Scientist: The target is the FKBP-type PPIase domain of Campylobacter jejuni trigger factor: GDFAKFDFEGFVDDKAFEGGKAENYVLEIGSKQFIPGFEDGMVGMKIGEEKDIKVTFPKEYGAAHLADKDAVFKVKLHEIQELKIP

The starting design is a 94-residue minibinder: GGLSEEELLRAIKRRRAKDNIRNPAAFFLAALRRRARGPSPDADRAIDFNRMLILSNLRSFRGSRAAARLRRRLRAGSTDADAFERLFEELFRE

Predicted structure:
């Protein structure tokens, strides 16, 4: 599958939270390895585009301090990389 | 001879996952140590979020003893920052 390289900065209760920011994070599209709903928010993004993606942290993540909280991630897409076996 | 294309792709994914872990691991360790000094809602959120990111990226590490130990401790809710630090250093040397 394709890989997206992007920056993100997460906000809970309208405040950036510590450690919720990354640059050049690489996610395999379709892997569902990131926050549920995050990849859906990236659908249709173009390279260079910035977008606010809303997610809700589920309880199954075992995170009492994030469970059921809404977050907004400010995302900037840098690259879509195709890695495939010819 | 040499690596198959599938083995190469797995190696690339593992390297990218390792790169993805570096900053979350640093934030996680700092937040654990800060939380050990007293209540901190900011540290609690940082711990929870970065544990999630680390666990997600550890899926790319098959056959790694360090990754298996990290996964176990993260899922158990361990707060032993020194043990985590040694395991992250081992993971990054792989």
């Amino acid at each position: 599958g394709d890989f997206a390289k992007f920056d993100f900065e997460g906000f809970v209760d309208d405040k950036a939270f510590e450690g919720g920011k990354a640059e050049n994070y690489v996610l395999e599209i379709g892997s569902k390895q990131f926050i549920p709903g995050f990849e859906d928010g990236m659908v249709g993004m173009k390279i260079g585009e910035e977008k606010d993606i809303k997610v809700t942290f589920p309880k199954e993540y075992g995170a009492a301090h994030l469970a059921d909280k809404d977050a907004v991630f400010k995302v900037k897409l840098h690259e879509i990389q195709e890695l495939k076996i010819p | 001879g040499g690596l198959s294309e599938e083995e190469l792709l797995r190696a690339i994914k593992r390297r990218r996952a390792k790169d993805n872990i570096r900053n979350p691991a640093a934030f996680f360790l700092a937040a654990l140590r800060r939380r050990a000094r007293g209540p901190s809602p900011d540290a609690d959120r940082a711990i929870d979020f970065n544990r999630m990111l680390i666990l997600s990226n550890l899926r790319s590490f098959r056959g790694s003893r360090a990754a298996a130990r990290l996964r176990r401790r993260l899922r158990a809710g361990s707060t032993d920052a020194d043990a985590f630090e040694r395991l992250f250093e081992e993971l990054f040397r792989e």

How does it sit?

Colleague: Binder helix 1 runs from the target's Ile85 and Leu83, past Phe3 and Val26, to the loop around Gly19. Helix 2 sets Phe49 among the target's Phe8, Phe17, Phe57, Leu66 and Phe73, and Asp48 against the target's His65 loop. All structures and effects here are computed predictions, unconfirmed by experiment. Each round is compared with the reference, the best design so far.

Scientist: What does Asn57Gly do?

Colleague: It gives a predicted loss, so the start remains the reference. Asn57, in helix 2, hydrogen-bonds to target Tyr25. Glycine gives up that bond and may also loosen the helix.

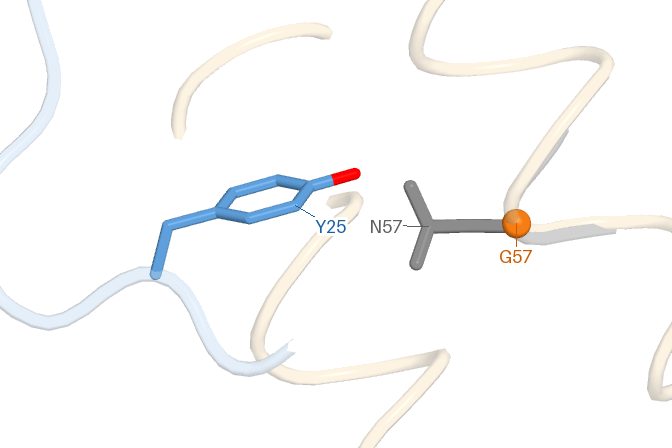
Asn57Gly beside target Tyr25, with the old side chain gray, the new residue orange and the target's residues blue. Each close-up shows one of several predicted models, with close polar atoms joined by dashes; a bond that most other predictions lack is treated as absent in the text.

Scientist: And Phe27His, in helix 1?

Colleague: It outperforms the start in silico and becomes the reference. Both rings rest on target Gly19, so the contacts don't explain the gain. A smaller, more polar ring may better suit this loop's backbone.

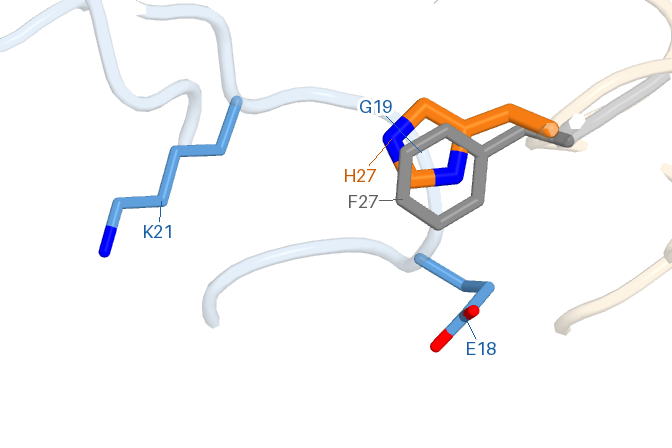
Phe27His with target Glu18, Gly19 and Lys21.

Scientist: What about His27Arg at the same spot?

Colleague: The predicted effect is negative, and histidine stays. Arginine hydrogen-bonds to the backbone of target Lys21 but leaves Gly19. Binder Asp42 also comes close to target Glu18, where like charges may repel.

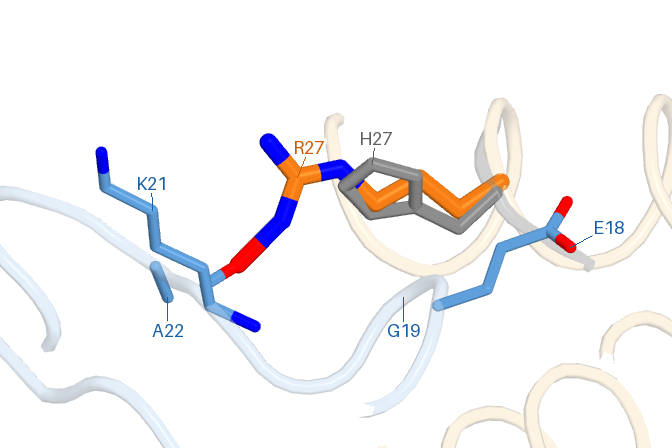
His27Arg with target Glu18, Gly19, Lys21 and Ala22.

Scientist: How does Leu8Asn fare?

Colleague: About level with the reference, so it isn't kept. Leucine touches target Ile85 from helix 1, while asparagine finds no lasting partner. That peripheral contact seems to contribute little.

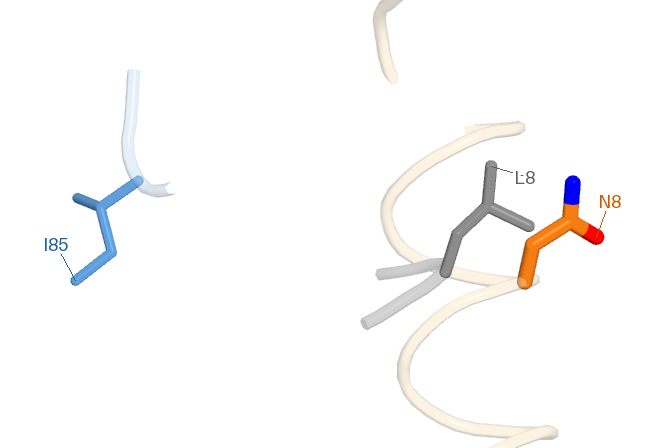
Leu8Asn near target Ile85.

Scientist: And Arg45Met, in helix 2?

Colleague: That is predicted to stabilize the complex, and it joins His27 in the reference. Arginine lies against target Leu66, whereas methionine also reaches Val12 and Phe17. A flexible, uncharged side chain probably fits this hydrophobic patch better.

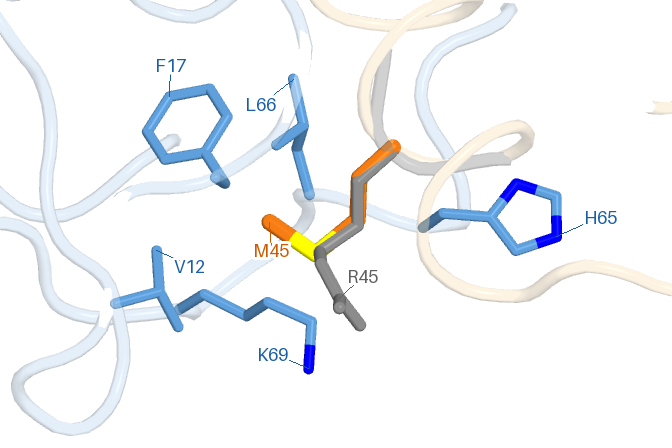
Arg45Met with target Val12, Phe17, His65, Leu66 and Lys69.

Scientist: What happens with Phe49Ile, a turn further along?

Colleague: A large predicted loss, so phenylalanine stays. Isoleucine keeps target Phe17 and Phe57 but loses Phe8, Gly20, Leu66 and Phe73, and binder Asn50 loses its bond to target Gly19. New hydrogen bonds from binder Arg59 and Ser60 don't compensate. The shorter, branched side chain likely leaves the aromatic pocket underfilled.

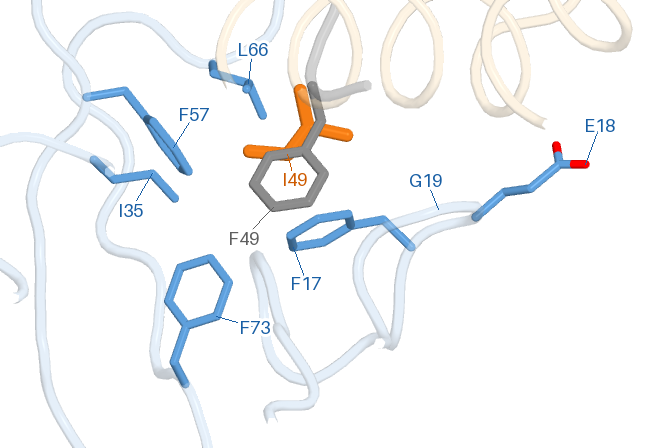
Phe49Ile among target residues including Phe17, Phe57, Leu66 and Phe73.

Scientist: What about Asn20Glu together with Leu53Glu?

Colleague: The pair underperforms badly in silico and is dropped. In the reference, Asn20 of helix 1 touches target Tyr25 and hydrogen-bonds to the Val26 backbone, while Leu53 of helix 2 covers target Tyr25 and Phe34. The variant can't be placed reliably, so its contacts are unknown. Burying carboxylates against aromatic rings could be costly, but neither substitution can be blamed alone.

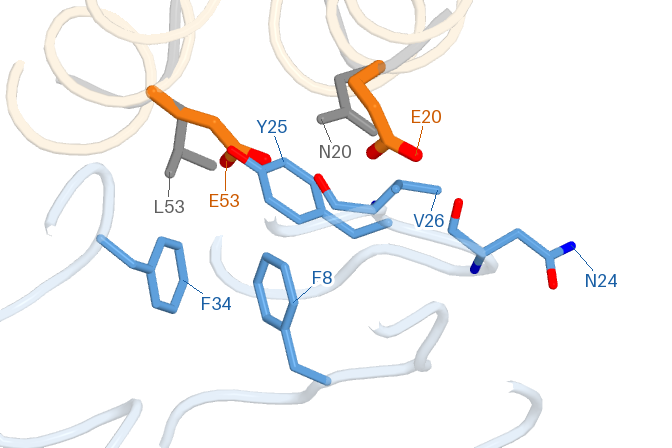
Asn20Glu and Leu53Glu laid onto the earlier design's pose, with target Phe8, Asn24, Tyr25, Val26 and Phe34.

Scientist: And Asn20Trp with Asp42His?

Colleague: They are predicted to destabilize the complex greatly, and neither is kept. Tryptophan leans on target Val26 without asparagine's backbone bond or Tyr25 contact. In helix 2, Asp42 only grazes target Glu18, and histidine has no consistent contact. The missing bond is a plausible cause, though this round doesn't isolate it.

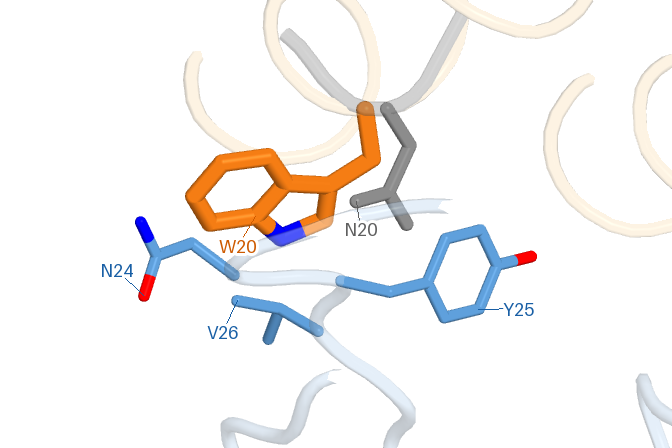
Asn20Trp with target Asn24, Tyr25 and Val26.

Scientist: How about Asn20Tyr with Asn57Ile?

Colleague: The predicted effect is strongly negative, so the reference holds. Tyrosine likewise touches target Val26 without bonding to its backbone, and isoleucine trades the hydrogen bond to target Tyr25 for a glancing contact. Either lost bond, or both, could matter.

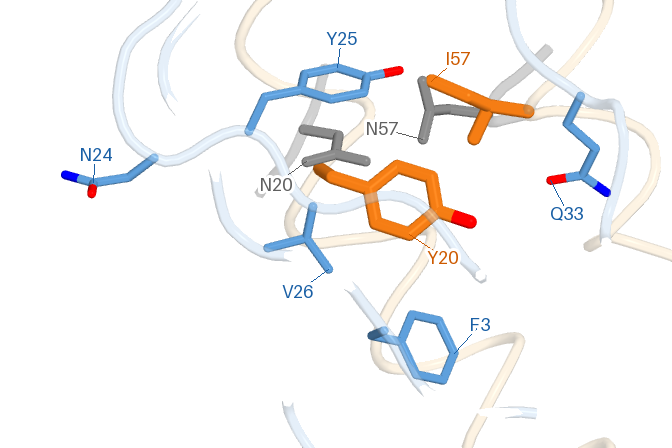
Asn20Tyr and Asn57Ile with target Phe3, Asn24, Tyr25, Val26 and Gln33.

Scientist: What does Asn50Thr do in helix 2?

Colleague: It is neutral in the predictions and isn't adopted. Asparagine hydrogen-bonds to the backbone of target Gly19, while threonine simply rests there, suggesting that this bond is dispensable.

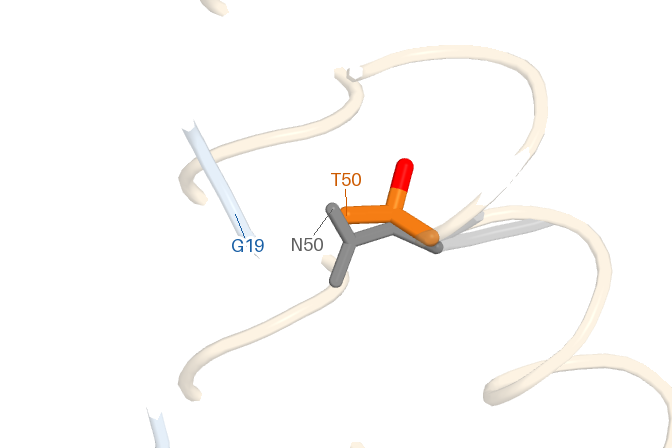
Asn50Thr beside target Gly19.

Scientist: And Arg16Ile with Asn23Gln, both in helix 1?

Colleague: A predicted gain, and both enter the reference. Isoleucine gives up arginine's hydrogen bond to target Gln81, keeps Phe3 and adds Val26. Glutamine stays against target Ala22 but bonds to the backbone of Glu23 instead of Lys21. Better hydrophobic cover or longer reach could be responsible, and the two can't be separated.

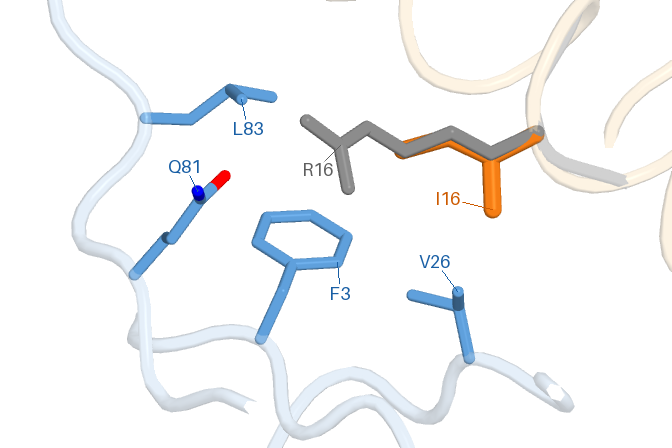
Arg16Ile with target Phe3, Val26, Gln81 and Leu83.

Scientist: What about Arg34Thr, further along that helix?

Colleague: The prediction hardly moves, and arginine stays. Threonine loses the salt bridge and packing with target Glu18. Water may compete well enough to make that pairing worth little.

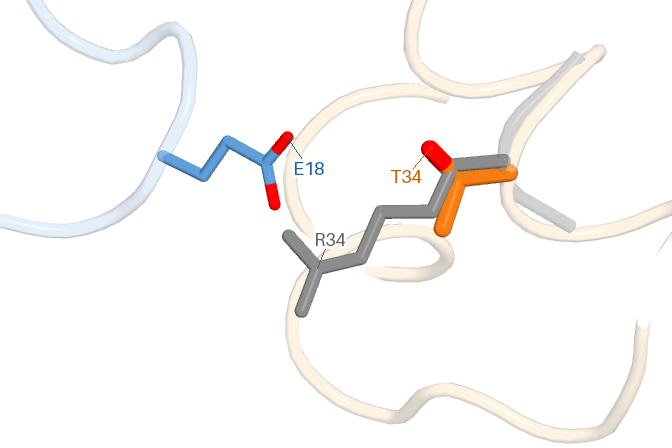
Arg34Thr near target Glu18.

Scientist: How does Asn50Gln compare?

Colleague: It ties in silico, leaving the reference unchanged. The longer amide preserves the bond to the backbone of target Gly19, although some packing elsewhere drops away.

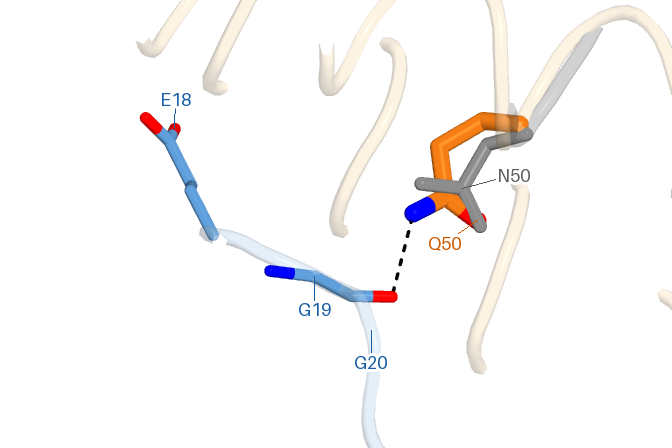
Asn50Gln with target Glu18, Gly19 and Gly20.

Scientist: And the charge reversal Asp42Lys?

Colleague: No appreciable predicted effect, so it isn't carried forward. Either side chain only brushes target Glu18, probably too loosely for its charge to count.

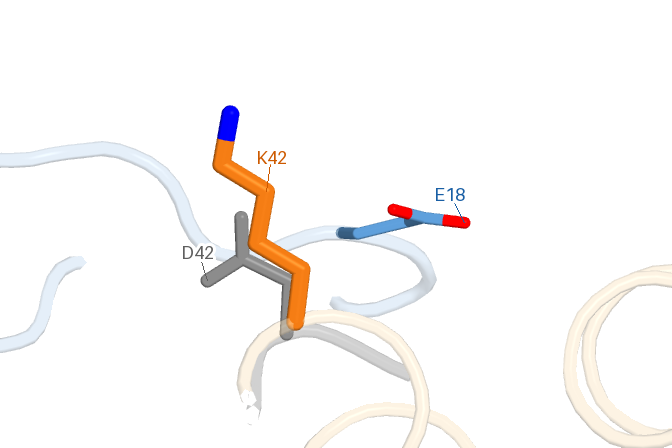
Asp42Lys near target Glu18.

Scientist: What happens with Lys13Leu, in helix 1?

Colleague: It comes out about even, and lysine stays. Leucine keeps the contact with target Phe3 but cannot form the salt bridge to Glu28, which therefore looks optional.

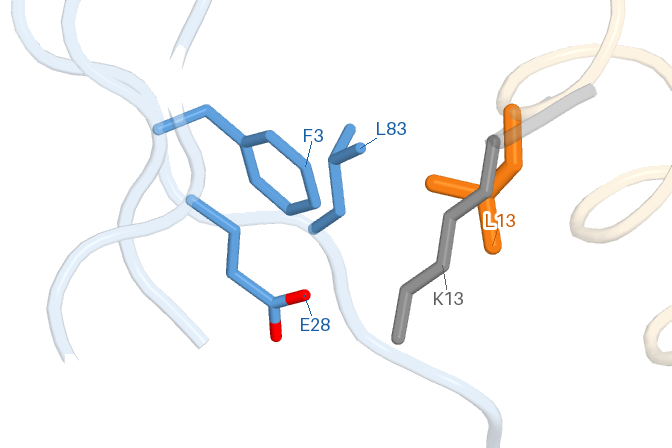
Lys13Leu with target Phe3, Glu28 and Leu83.

Scientist: And Ala43Val, in helix 2?

Colleague: The predicted effect is neutral, so alanine remains. Both residues merely skim target Glu18, and the added bulk finds no new surface to cover.

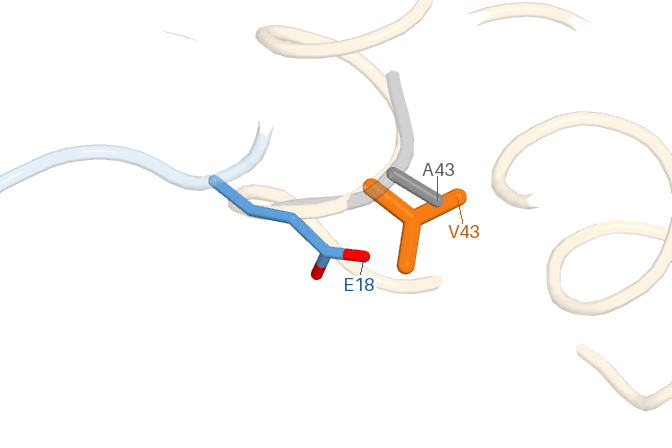
Ala43Val near target Glu18.

Scientist: What does Leu53Val do?

Colleague: It performs much like the reference and isn't kept. Valine holds target Tyr25 but no longer reaches Phe34, so a smaller hydrophobic residue appears sufficient here.

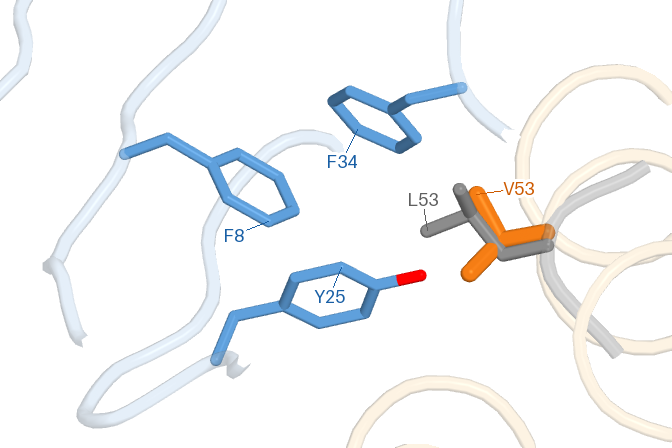
Leu53Val with target Phe8, Tyr25 and Phe34.

Scientist: How about Leu9Phe with Asp48Glu?

Colleague: Together they bring neither a predicted gain nor a loss, and the reference stands. In helix 1, phenylalanine adds target Ile85 to leucine's Leu83 contact. Glutamate keeps aspartate's packing and its bonds to target His65, while a backbone bond shifts from Ala64 to Leu66. Both seem tolerated, though opposing effects could cancel.

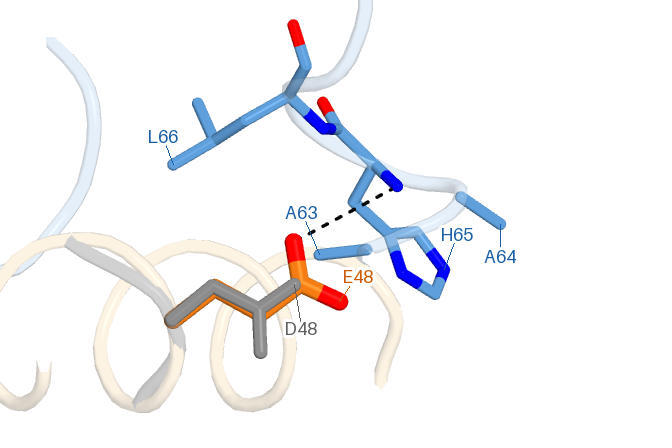
Asp48Glu with target Ala63, Ala64, His65 and Leu66.

Scientist: And Lys13His?

Colleague: Essentially unchanged in silico, so lysine is retained. Histidine still meets target Phe3 and replaces the Glu28 salt bridge with a hydrogen bond. As with leucine, the exact pairing seems unimportant.

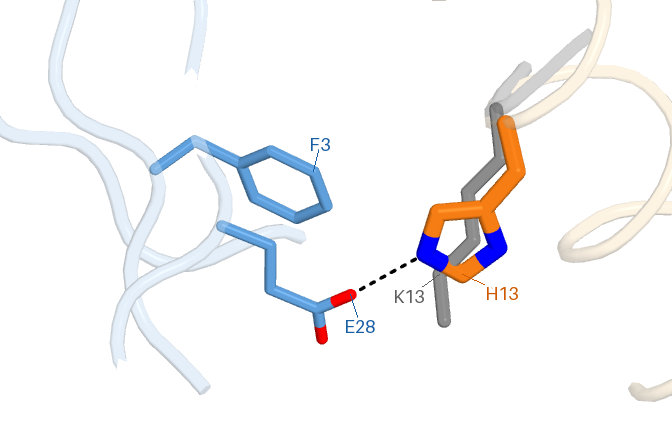
Lys13His with target Phe3 and Glu28.

Scientist: Which design is best overall?

Colleague: The one carrying Phe27His, Arg45Met, Arg16Ile and Asn23Gln: GGLSEEELLRAIKRRIAKDNIRQPAAHFLAALRRRARGPSPDADMAIDFNRMLILSNLRSFRGSRAAARLRRRLRAGSTDADAFERLFEELFRE

It far outperforms the start in silico, and its interface is predicted with confidence.

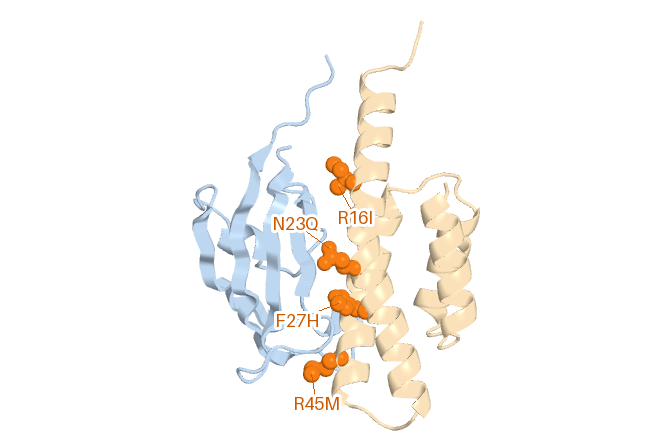
The final complex, with the target pale blue, the binder pale orange and side chains that differ from the start as orange spheres.

Scientist: So what does this target want from a binder?

Colleague: The predictions favor hydrophobic packing built around binder Phe49, which fills the target's aromatic pocket, with methionine at 45 covering the neighbouring patch and leucine or valine at 53 against target Tyr25. They favor histidine at 27 over phenylalanine or arginine, and Ile16 with Gln23 as a pair.

Among polar contacts, they favor binder Asn57 bonding to target Tyr25 and probably binder Asn20 bonding to the target's Val26 backbone, although position 20 only changes alongside other substitutions. An acidic residue at 48 holds the target's His65 loop, but other chemistry there is untested. Binder positions 8, 13, 34, 42, 43 and 50 tolerate the single substitutions tried.

The changes to avoid, on these predictions, are shrinking Phe49 to isoleucine, putting glycine at 57, introducing glutamates at both 20 and 53, and probably placing a bulky ring at 20.